# A minibinder against pyridoxamine 5'-phosphate oxidase

The target is pyridoxamine 5'-phosphate oxidase from Alphaproteobacteria.

Target sequence: MDETLRREIVDILNRAKDMTLATIREDGYPQATTVSYASSGLHLYFGCADQSQKARNIAHDDRVSVAIALPYETWEQIRGVSLAGRAQRLTAPAEIDQAVRLMLAKFPQLAQYATQGLEGVALYRIVPEVFSVLDYRKGFGHTEFAEARDGTEPDRVEEADLESFPASDPPSWTGTSLR

Starting binder: MRSMSRIVRSALERADEMSPEELEKAVDDLELLFYIIYPDDYDGNDPDKKEVAALLAELLEVLERRIRR

The two are predicted to dock like this:
Amino acid sequence: MDETLRREIVDILNRAKDMTLATIREDGYPQATTVSYASSGLHLYFGCADQSQKARNIAHDDRVSVAIALPYETWEQIRGVSLAGRAQRLTAPAEIDQAVRLMLAKFPQLAQYATQGLEGVALYRIVPEVFSVLDYRKGFGHTEFAEARDGTEPDRVEEADLESFPASDPPSWTGTSLR
Amino acid sequence: MRSMSRIVRSALERADEMSPEELEKAVDDLELLFYIIYPDDYDGNDPDKKEVAALLAELLEVLERRIRR
């Protein structure tokens, strides 16, 4: 992945608080939910109730997709990332501690509750395999594709083909339920 | 009992020992925690979510009565 593109992806991941997370149900239907997350590099971290539908979906099939859209006022400001990858349930104490630290850095209001235990909470790391980066600051419909693995140059899709159609990514719902 | 249920029950039991400002902060923080742990799930069938939501609604009513007095 090109280093400039990697930094652009990391910047988007750091700015948003919520992601749209798509998981696969046992019946094969997709399920999309809004999930708060933290990130470190290109990895995403989130928690949810361990008996939730998304926890059951990931246990059934660990393939996930994520869409993140930054807030914008004009179409020229549209930025976002879409990815496909795998969600891993964290069980090792060191990995759980890392995920908790990342979540607390992003949501510091929760610090006093982290010491009271997380029984009934499942923690996950999302390991991306591919990214699609939308950035209308570089032109209408501008999109770049990249594999998440180091040493692979990102494949560029011709901007004219991508610029023929408006972006359909929705605005982020960051903070809408936190009143 | 699960951690989120225990946390909210503890806040309910100690609500009278909290100032209105402390109680309001606890409610705000627990609403955030609830949003993070139990994000919207259109299936709506998580019994733990329903229990925690009911407890949190109780805590909100205690706060509302305190600030009205």
């Amino acid at each position: 992945m090109d280093e400039t593109l990697r930094r652009e992806i990391v910047d988007i991941l750091n700015r948003a608080k919520d992601m749209t997370l798509a998981t696969i149900r046992e019946d094969g239907y997709p399920q999309a939910t809004t999930v708060s997350y933290a990130s470190s590099g290109l990895h995403l971290y989130f928690g949810c109730a361990d008996q939730s539908q998304k926890a059951r979906n990931i246990a059934h099939d660990d393939r996930v997709s994520v869409a993140i859209a930054l807030p914008y006022e004009t179409w020229e400001q549209i930025r976002g990332v879409s990815l496909a990858g795998r969600a891993q349930r964290l069980t090792a104490p060191a990995e759980i501690d890392q995920a908790v630290r990342l979540m607390l850095a992003k949501f510091p209001q929760l610090a006093q509750y982290a010491t009271q235990g997380l029984e009934g909470v499942a923690l996950y790391r999302i390991v991306p395999e591919v990214f699609s980066v939308l950035d209308y600051r570089k032109g209408f419909g501008h999109t770049e594709f990249a594999e998440a693995r180091d040493g692979t140059e990102p494949d560029r899709v011709e901007e004219a083909d991508l610029e023929s159609f408006p972006a359909s990514d929705p605005p982020s719902w960051t903070g809408t339920s936190l009143r | 009992m699960r951690s989120m249920s225990r946390i909210v029950r503890s806040a309910l039991e100690r609500a009278d020992e909290m100032s209105p400002e402390e109680l309001e902060k606890a409610v705000d923080d627990l609403e955030l925690l609830f949003y993070i742990i139990y994000p919207d799930d259109y299936d709506g069938n998580d019994p733990d979510k329903k229990e925690v939501a009911a407890l949190l609604a109780e805590l909100l009513e205690v706060l509302e009565r305190r600030i009205r007095r």

Every structure and outcome here is a computed prediction, not an experimental measurement.

## The outlying third helix

The first mutant is Leu60Arg, at a binder position with no steady target contact. In this model, it appears to leave the binder better at binding, and it becomes the working design. Arg60 makes no steady contact either. Elsewhere, binder Met1 settles against target Gly117, Leu118 and Glu119, while binder Arg2 and Ser3 lose polar contacts. These shifts do not clearly explain the gain.

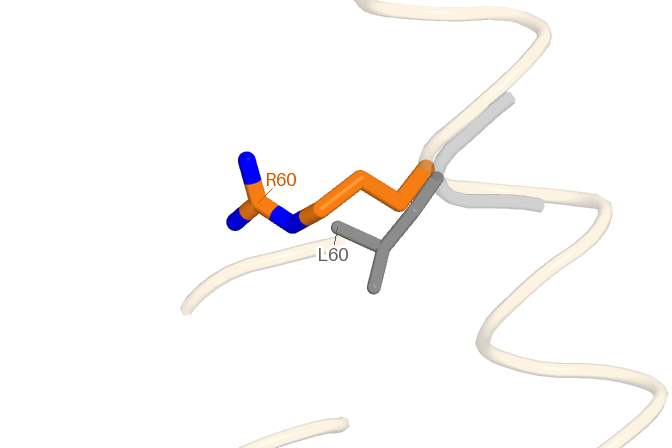
Leu60Arg, with the old side chain gray and the new one orange; target residues, blue in close-ups, are too distant to be drawn. Dashes in these pictures mark polar contacts in a single prediction; the description keeps to bonds found in a majority of the models.

## Around target Tyr113

Next come Met1Lys, Leu30Ile and Leu33Tyr. Met1 lies along the target's 117–119 loop, Leu30 against its Tyr113, and Leu33 against its Leu110 and Leu118. Introduce all three and you get a decline in predicted binding. Lys1 only grazes target Glu119, Ile30 keeps its partner, and Tyr33 meets target Leu110, Tyr113 and Ala114. Lost packing against target Leu118 may contribute, but no single mutation can be blamed.

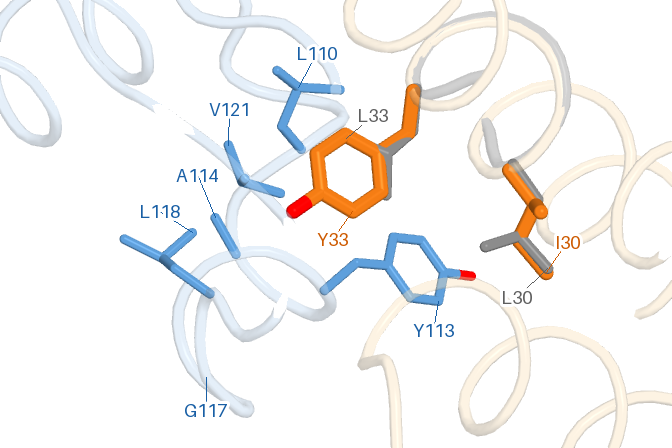
Leu33Tyr and Leu30Ile beside target Leu110, Tyr113, Ala114 and Leu118.

Ile7Val shortens a first-helix side chain resting on target Tyr113. If you make it, modelled binding stays about the same, and the working design keeps isoleucine. Valine still reaches the ring, so the extra methyl group seems dispensable.

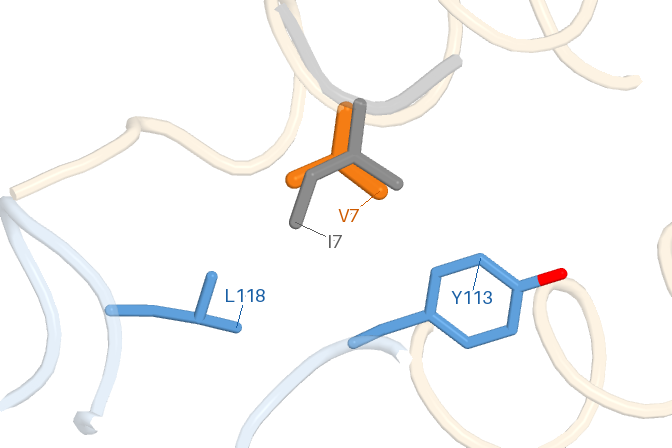
Ile7Val near target Tyr113 and Leu118.

## The binder's N-terminus, second helix and acidic loop

Arg2Glu, Ala26Arg and Asp41Ser arrive together. Arg2 shares a backbone hydrogen bond with target Glu119, Ala26 brushes target Tyr113, and Asp41 bonds to the target's Gln53 backbone and pairs with its Lys54. This mutant is predicted to engage far less strongly than the working design. It has no reliable pose, so losing the Asp41 salt bridge is only one possible cause.

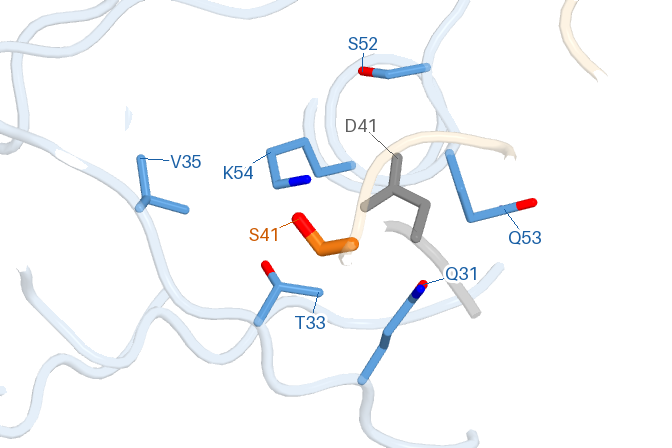
Asp41Ser laid onto the earlier design's pose, near target Ser52, Gln53 and Lys54.

Arg2Ala, Arg6Met and Asp46Leu replace that same arginine and two peripheral residues: Arg6 skims target Glu119, and Asp46 target Ala49 and Gln51. In the model, they leave the binder far worse at binding. The mutant cannot be placed with confidence, so contacts cannot explain the cost of trading these charges for nonpolar groups.

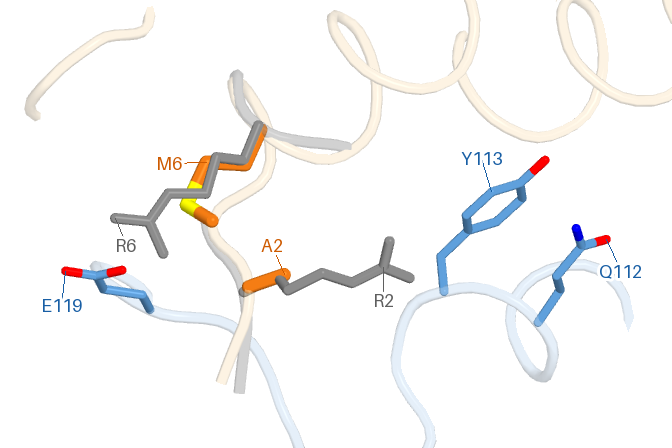
Arg2Ala and Arg6Met laid onto the earlier design's pose, near target Gln112, Tyr113 and Glu119.

Asp46Gly alone removes the side chain skimming target Ala49 and Gln51. What you get is a decline in computed binding. Gly46 has no steady contact, and binder Met1 loses its hold on the target's 117–119 loop. Glycine may make the binder's acidic loop too flexible.

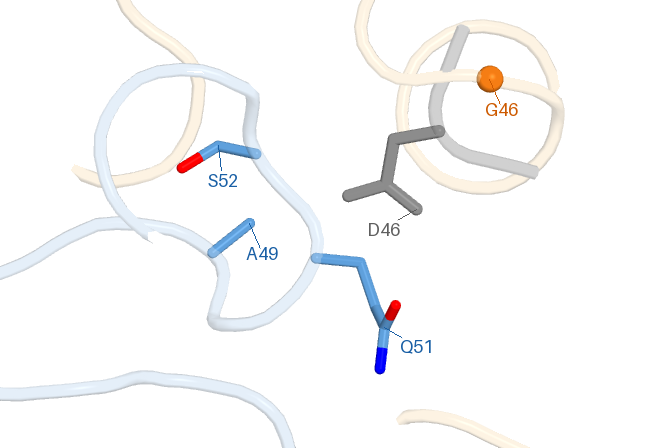
Asp46Gly beside target Ala49, Gln51 and Ser52.

Asp29Asn, Leu33Glu and Asp41Thr alter, respectively, the contacts with target Gln109, with target Leu110 and Leu118, and with target Gln53 and Lys54. If you make them, predicted binding drops sharply. No trustworthy pose emerges. Pressing a carboxylate against leucines is probably costly, though removing Asp41 could also matter.

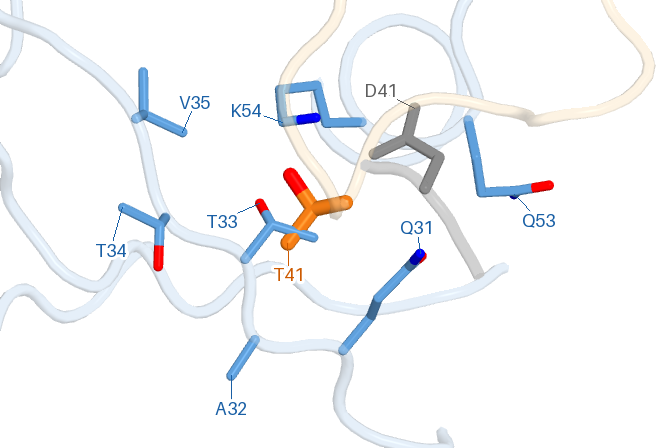
Asp41Thr laid onto the earlier design's pose, near target Thr33, Gln53 and Lys54.

The next mutant combines Phe34Tyr, Pro39Gly and Val62Ala. Pro39, ending the second helix, lightly touches target Thr34 and Lys54; the others have no steady partner. It is predicted to engage more strongly than the working design, and all three mutations are carried forward.

None of the new residues makes steady contact, but binder Asp40 now lies against target Thr33 and Thr34 and hydrogen-bonds to the latter's backbone. Replacing the rigid proline may let its neighbour settle there, although that mutation is never tested alone.

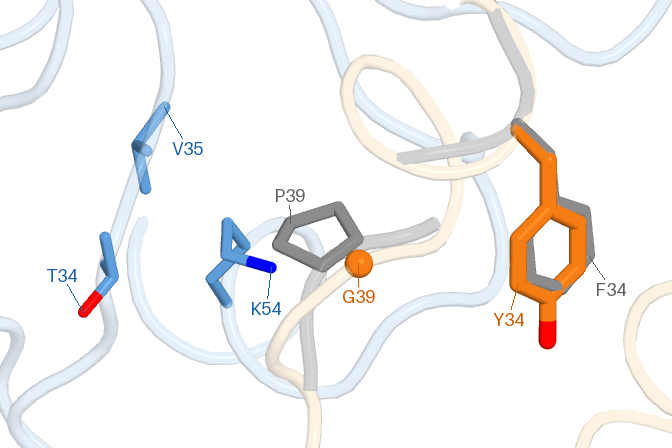
Pro39Gly and Phe34Tyr with target Thr34, Val35 and Lys54.

Tyr42Arg replaces a loop aromatic leaning on target Gln31. In this model, it leaves binding no better or worse, and tyrosine stays. Arg42 hydrogen-bonds to the backbone of target Ala32, while binder Asp41 loses packing against target Gln53, plausibly an even trade.

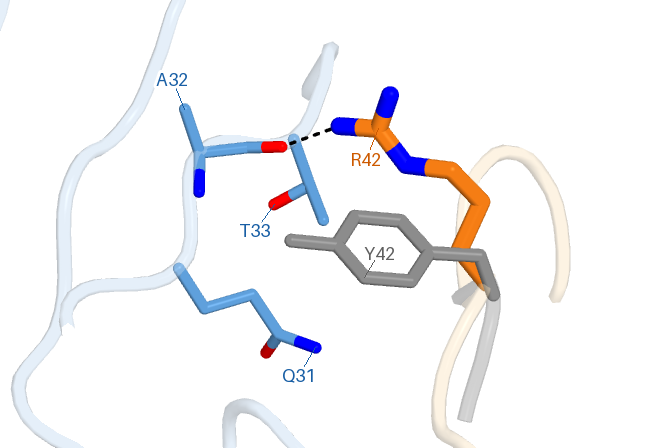
Tyr42Arg beside target Gln31, Ala32 and Thr33.

## The hydrophobic centre and its rim

In Asp29Ser, Ile36Val and Ile37Ser, three side chains shrink. Asp29 touches target Gln109, and Ile36 target Phe107 and Leu110. Ile37 sits against target Ala49 and Val121, with a backbone hydrogen bond to the former. Introduce these and you get a large decline in predicted binding. The pose becomes uncertain, perhaps because too much hydrophobic packing is removed.

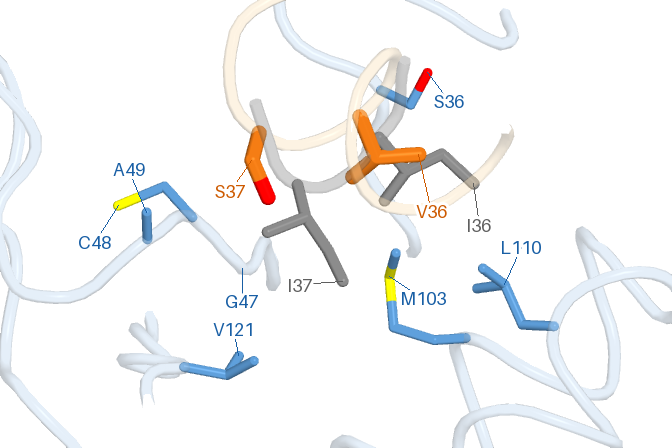
Ile36Val and Ile37Ser among target Ala49, Met103, Leu110 and Val121.

Then come Arg2His, Leu33Ile and Asp41Glu. In the current working design, Arg2 pairs with target Asp50, Leu33 contacts target Leu110 and Tyr113, and Asp41 target Ser52 and Gln53. With these mutations, modelled binding goes down steeply. His2 loses the salt bridge, Ile33 adds target Gln109, and Glu41 gains a salt bridge to target Lys54. Meanwhile binder Leu32 leaves target Leu110, and binder Asp40 loses its hydrogen bond to target Lys54. Even conservative swaps may unseat their neighbours.

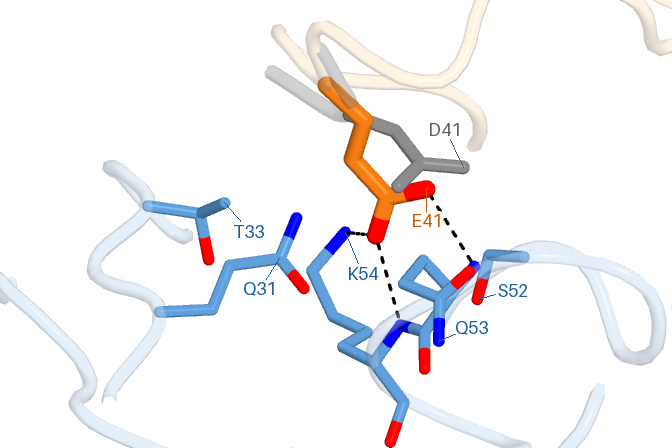
Asp41Glu beside target Ser52, Gln53 and Lys54.

Ala26Val enlarges a residue just within reach of target Tyr113. The mutant is predicted to engage about as strongly as the working design and is set aside. Valine still only brushes the ring, apparently adding little packing.

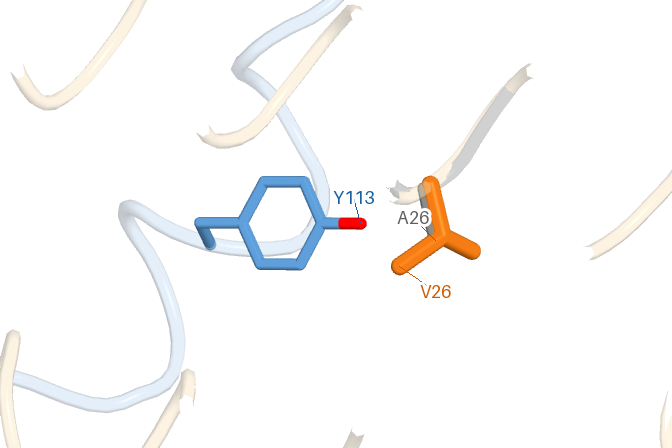
Ala26Val near target Tyr113.

Ile36Arg and Ile37Trp replace the isoleucines facing target Phe107, Leu110, Ala49 and Val121. In the model, the pair leaves the binder far worse at binding. Arg36 turns to target Asp18 and Ser36, making a salt bridge and a hydrogen bond, while Trp37 meets target Cys48 and Val121. Binder Tyr35 loses its own bond to that aspartate, and binder Leu32 lifts off target Gln109 and Leu110. The new polar contacts probably cannot repay the lost packing.

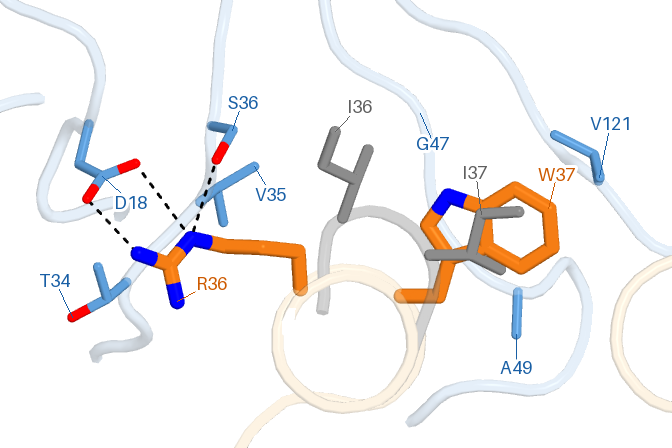
Ile36Arg and Ile37Trp among target Asp18, Ser36, Ala49 and Val121.

## Around the target's Glu119 loop

Arg2Met and Asp43Ser change the salt-bridge partners of target Asp50 and Arg25, respectively. Introduce both and you get no real shift in predicted binding, so the working design stands. Both bridges disappear, but Met2 makes a backbone hydrogen bond with target Glu119, and Ser43 still touches target Gln53. Neither bridge seems essential, so lost Arg2 charge is unlikely by itself to explain the earlier declines.

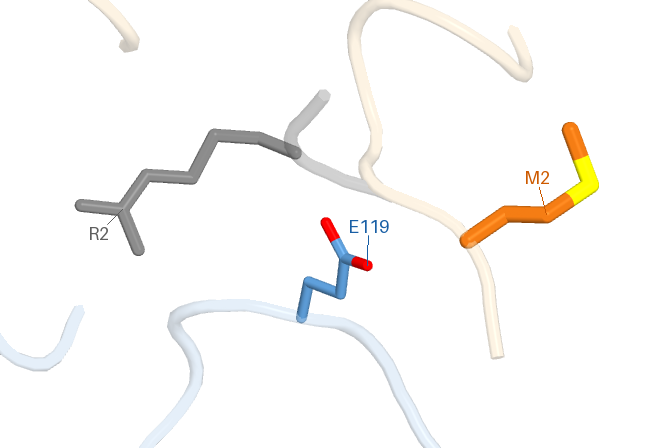
Arg2Met near target Glu119, with the old binder laid onto the new pose.

Arg6Gln and Ala11Gln lie in the first helix, where Arg6 now bonds to the backbone of target Gln116 and Ala11 has no steady contact. If you make both, computed binding goes up, and this becomes the working design. Gln6 only grazes target Glu119, while Gln11 reaches target Tyr113. Extra cover for that ring may explain the gain, though the two effects are not separated.

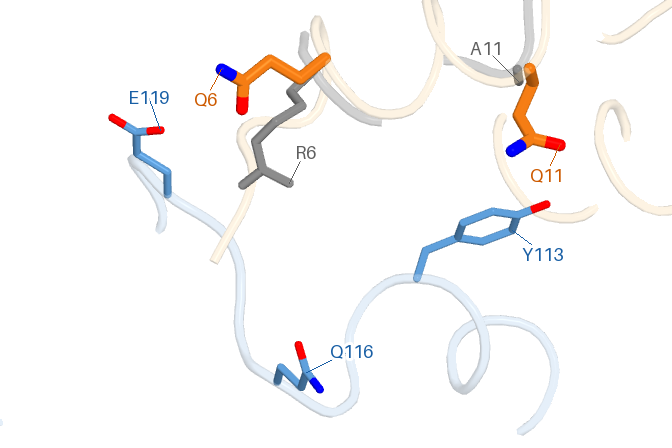
Arg6Gln and Ala11Gln with target Tyr113, Gln116 and Glu119.

Ile37Arg changes only the residue nestled against target Ala49 and Val121. This mutant is predicted to engage far less strongly than the working design. Arg37 keeps its contacts with target Ala49 and bonds to the backbone of target Glu119 and Gly120, but leaves target Val121. Together with the serine and tryptophan mutants, this suggests a site suited to a medium-sized aliphatic group.

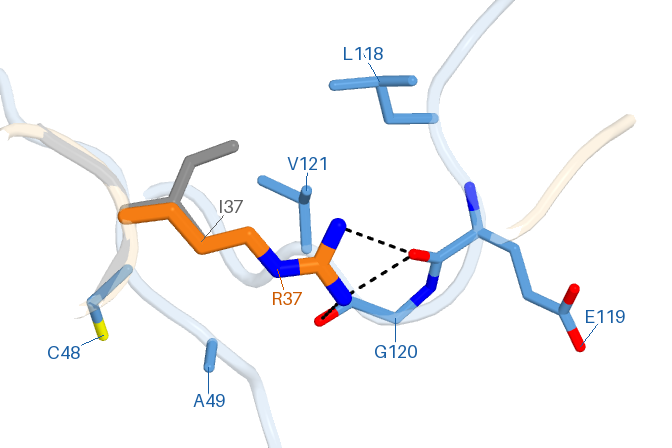
Ile37Arg among target Ala49, Glu119, Gly120 and Val121.

## The whole interface

The best design carries Arg6Gln, Ala11Gln, Phe34Tyr, Pro39Gly, Leu60Arg and Val62Ala. It is predicted to bind far better than the starting binder, with a confidently modelled interface.

Final binder: MRSMSQIVRSQLERADEMSPEELEKAVDDLELLYYIIYGDDYDGNDPDKKEVAALLAELREALERRIRR

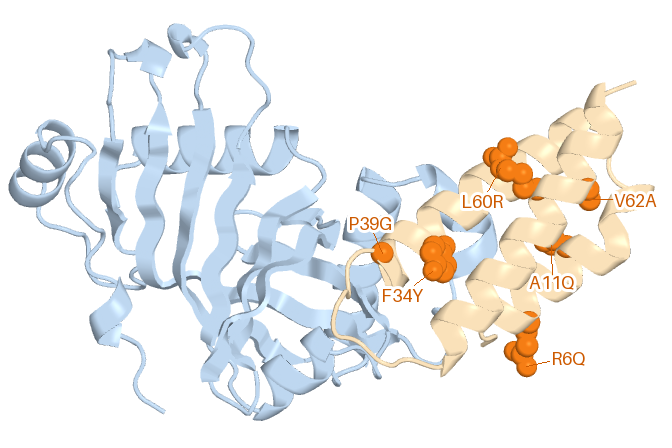
The final complex, target pale blue and binder pale orange, with side chains that differ from the start as orange spheres.

The predictions favor an aliphatic face on the binder's second helix: Leu32, Leu33 and Ile36 around target Leu110, and Ile37 against target Ala49 and Val121. The evidence is cleanest for Ile37. Nearby, the favored design covers target Tyr113 with binder Ile7, Gln11 and Leu30, offers target Asp18 a hydrogen bond from binder Tyr35, and lays binder Met1 along the target's 117–119 loop.

Around the binder's acidic loop, the predictions favor short polar side chains, Asp40 and Asp41, bonded to the target backbone, possibly helped by Gly39. They also prefer aspartate to glycine at 46. Binder positions 7, 26, 42 and 43 tolerate the substitutions tried. What the predictions disfavor is charge or a large change in size at the hydrophobic centre, even when it brings new hydrogen bonds or salt bridges.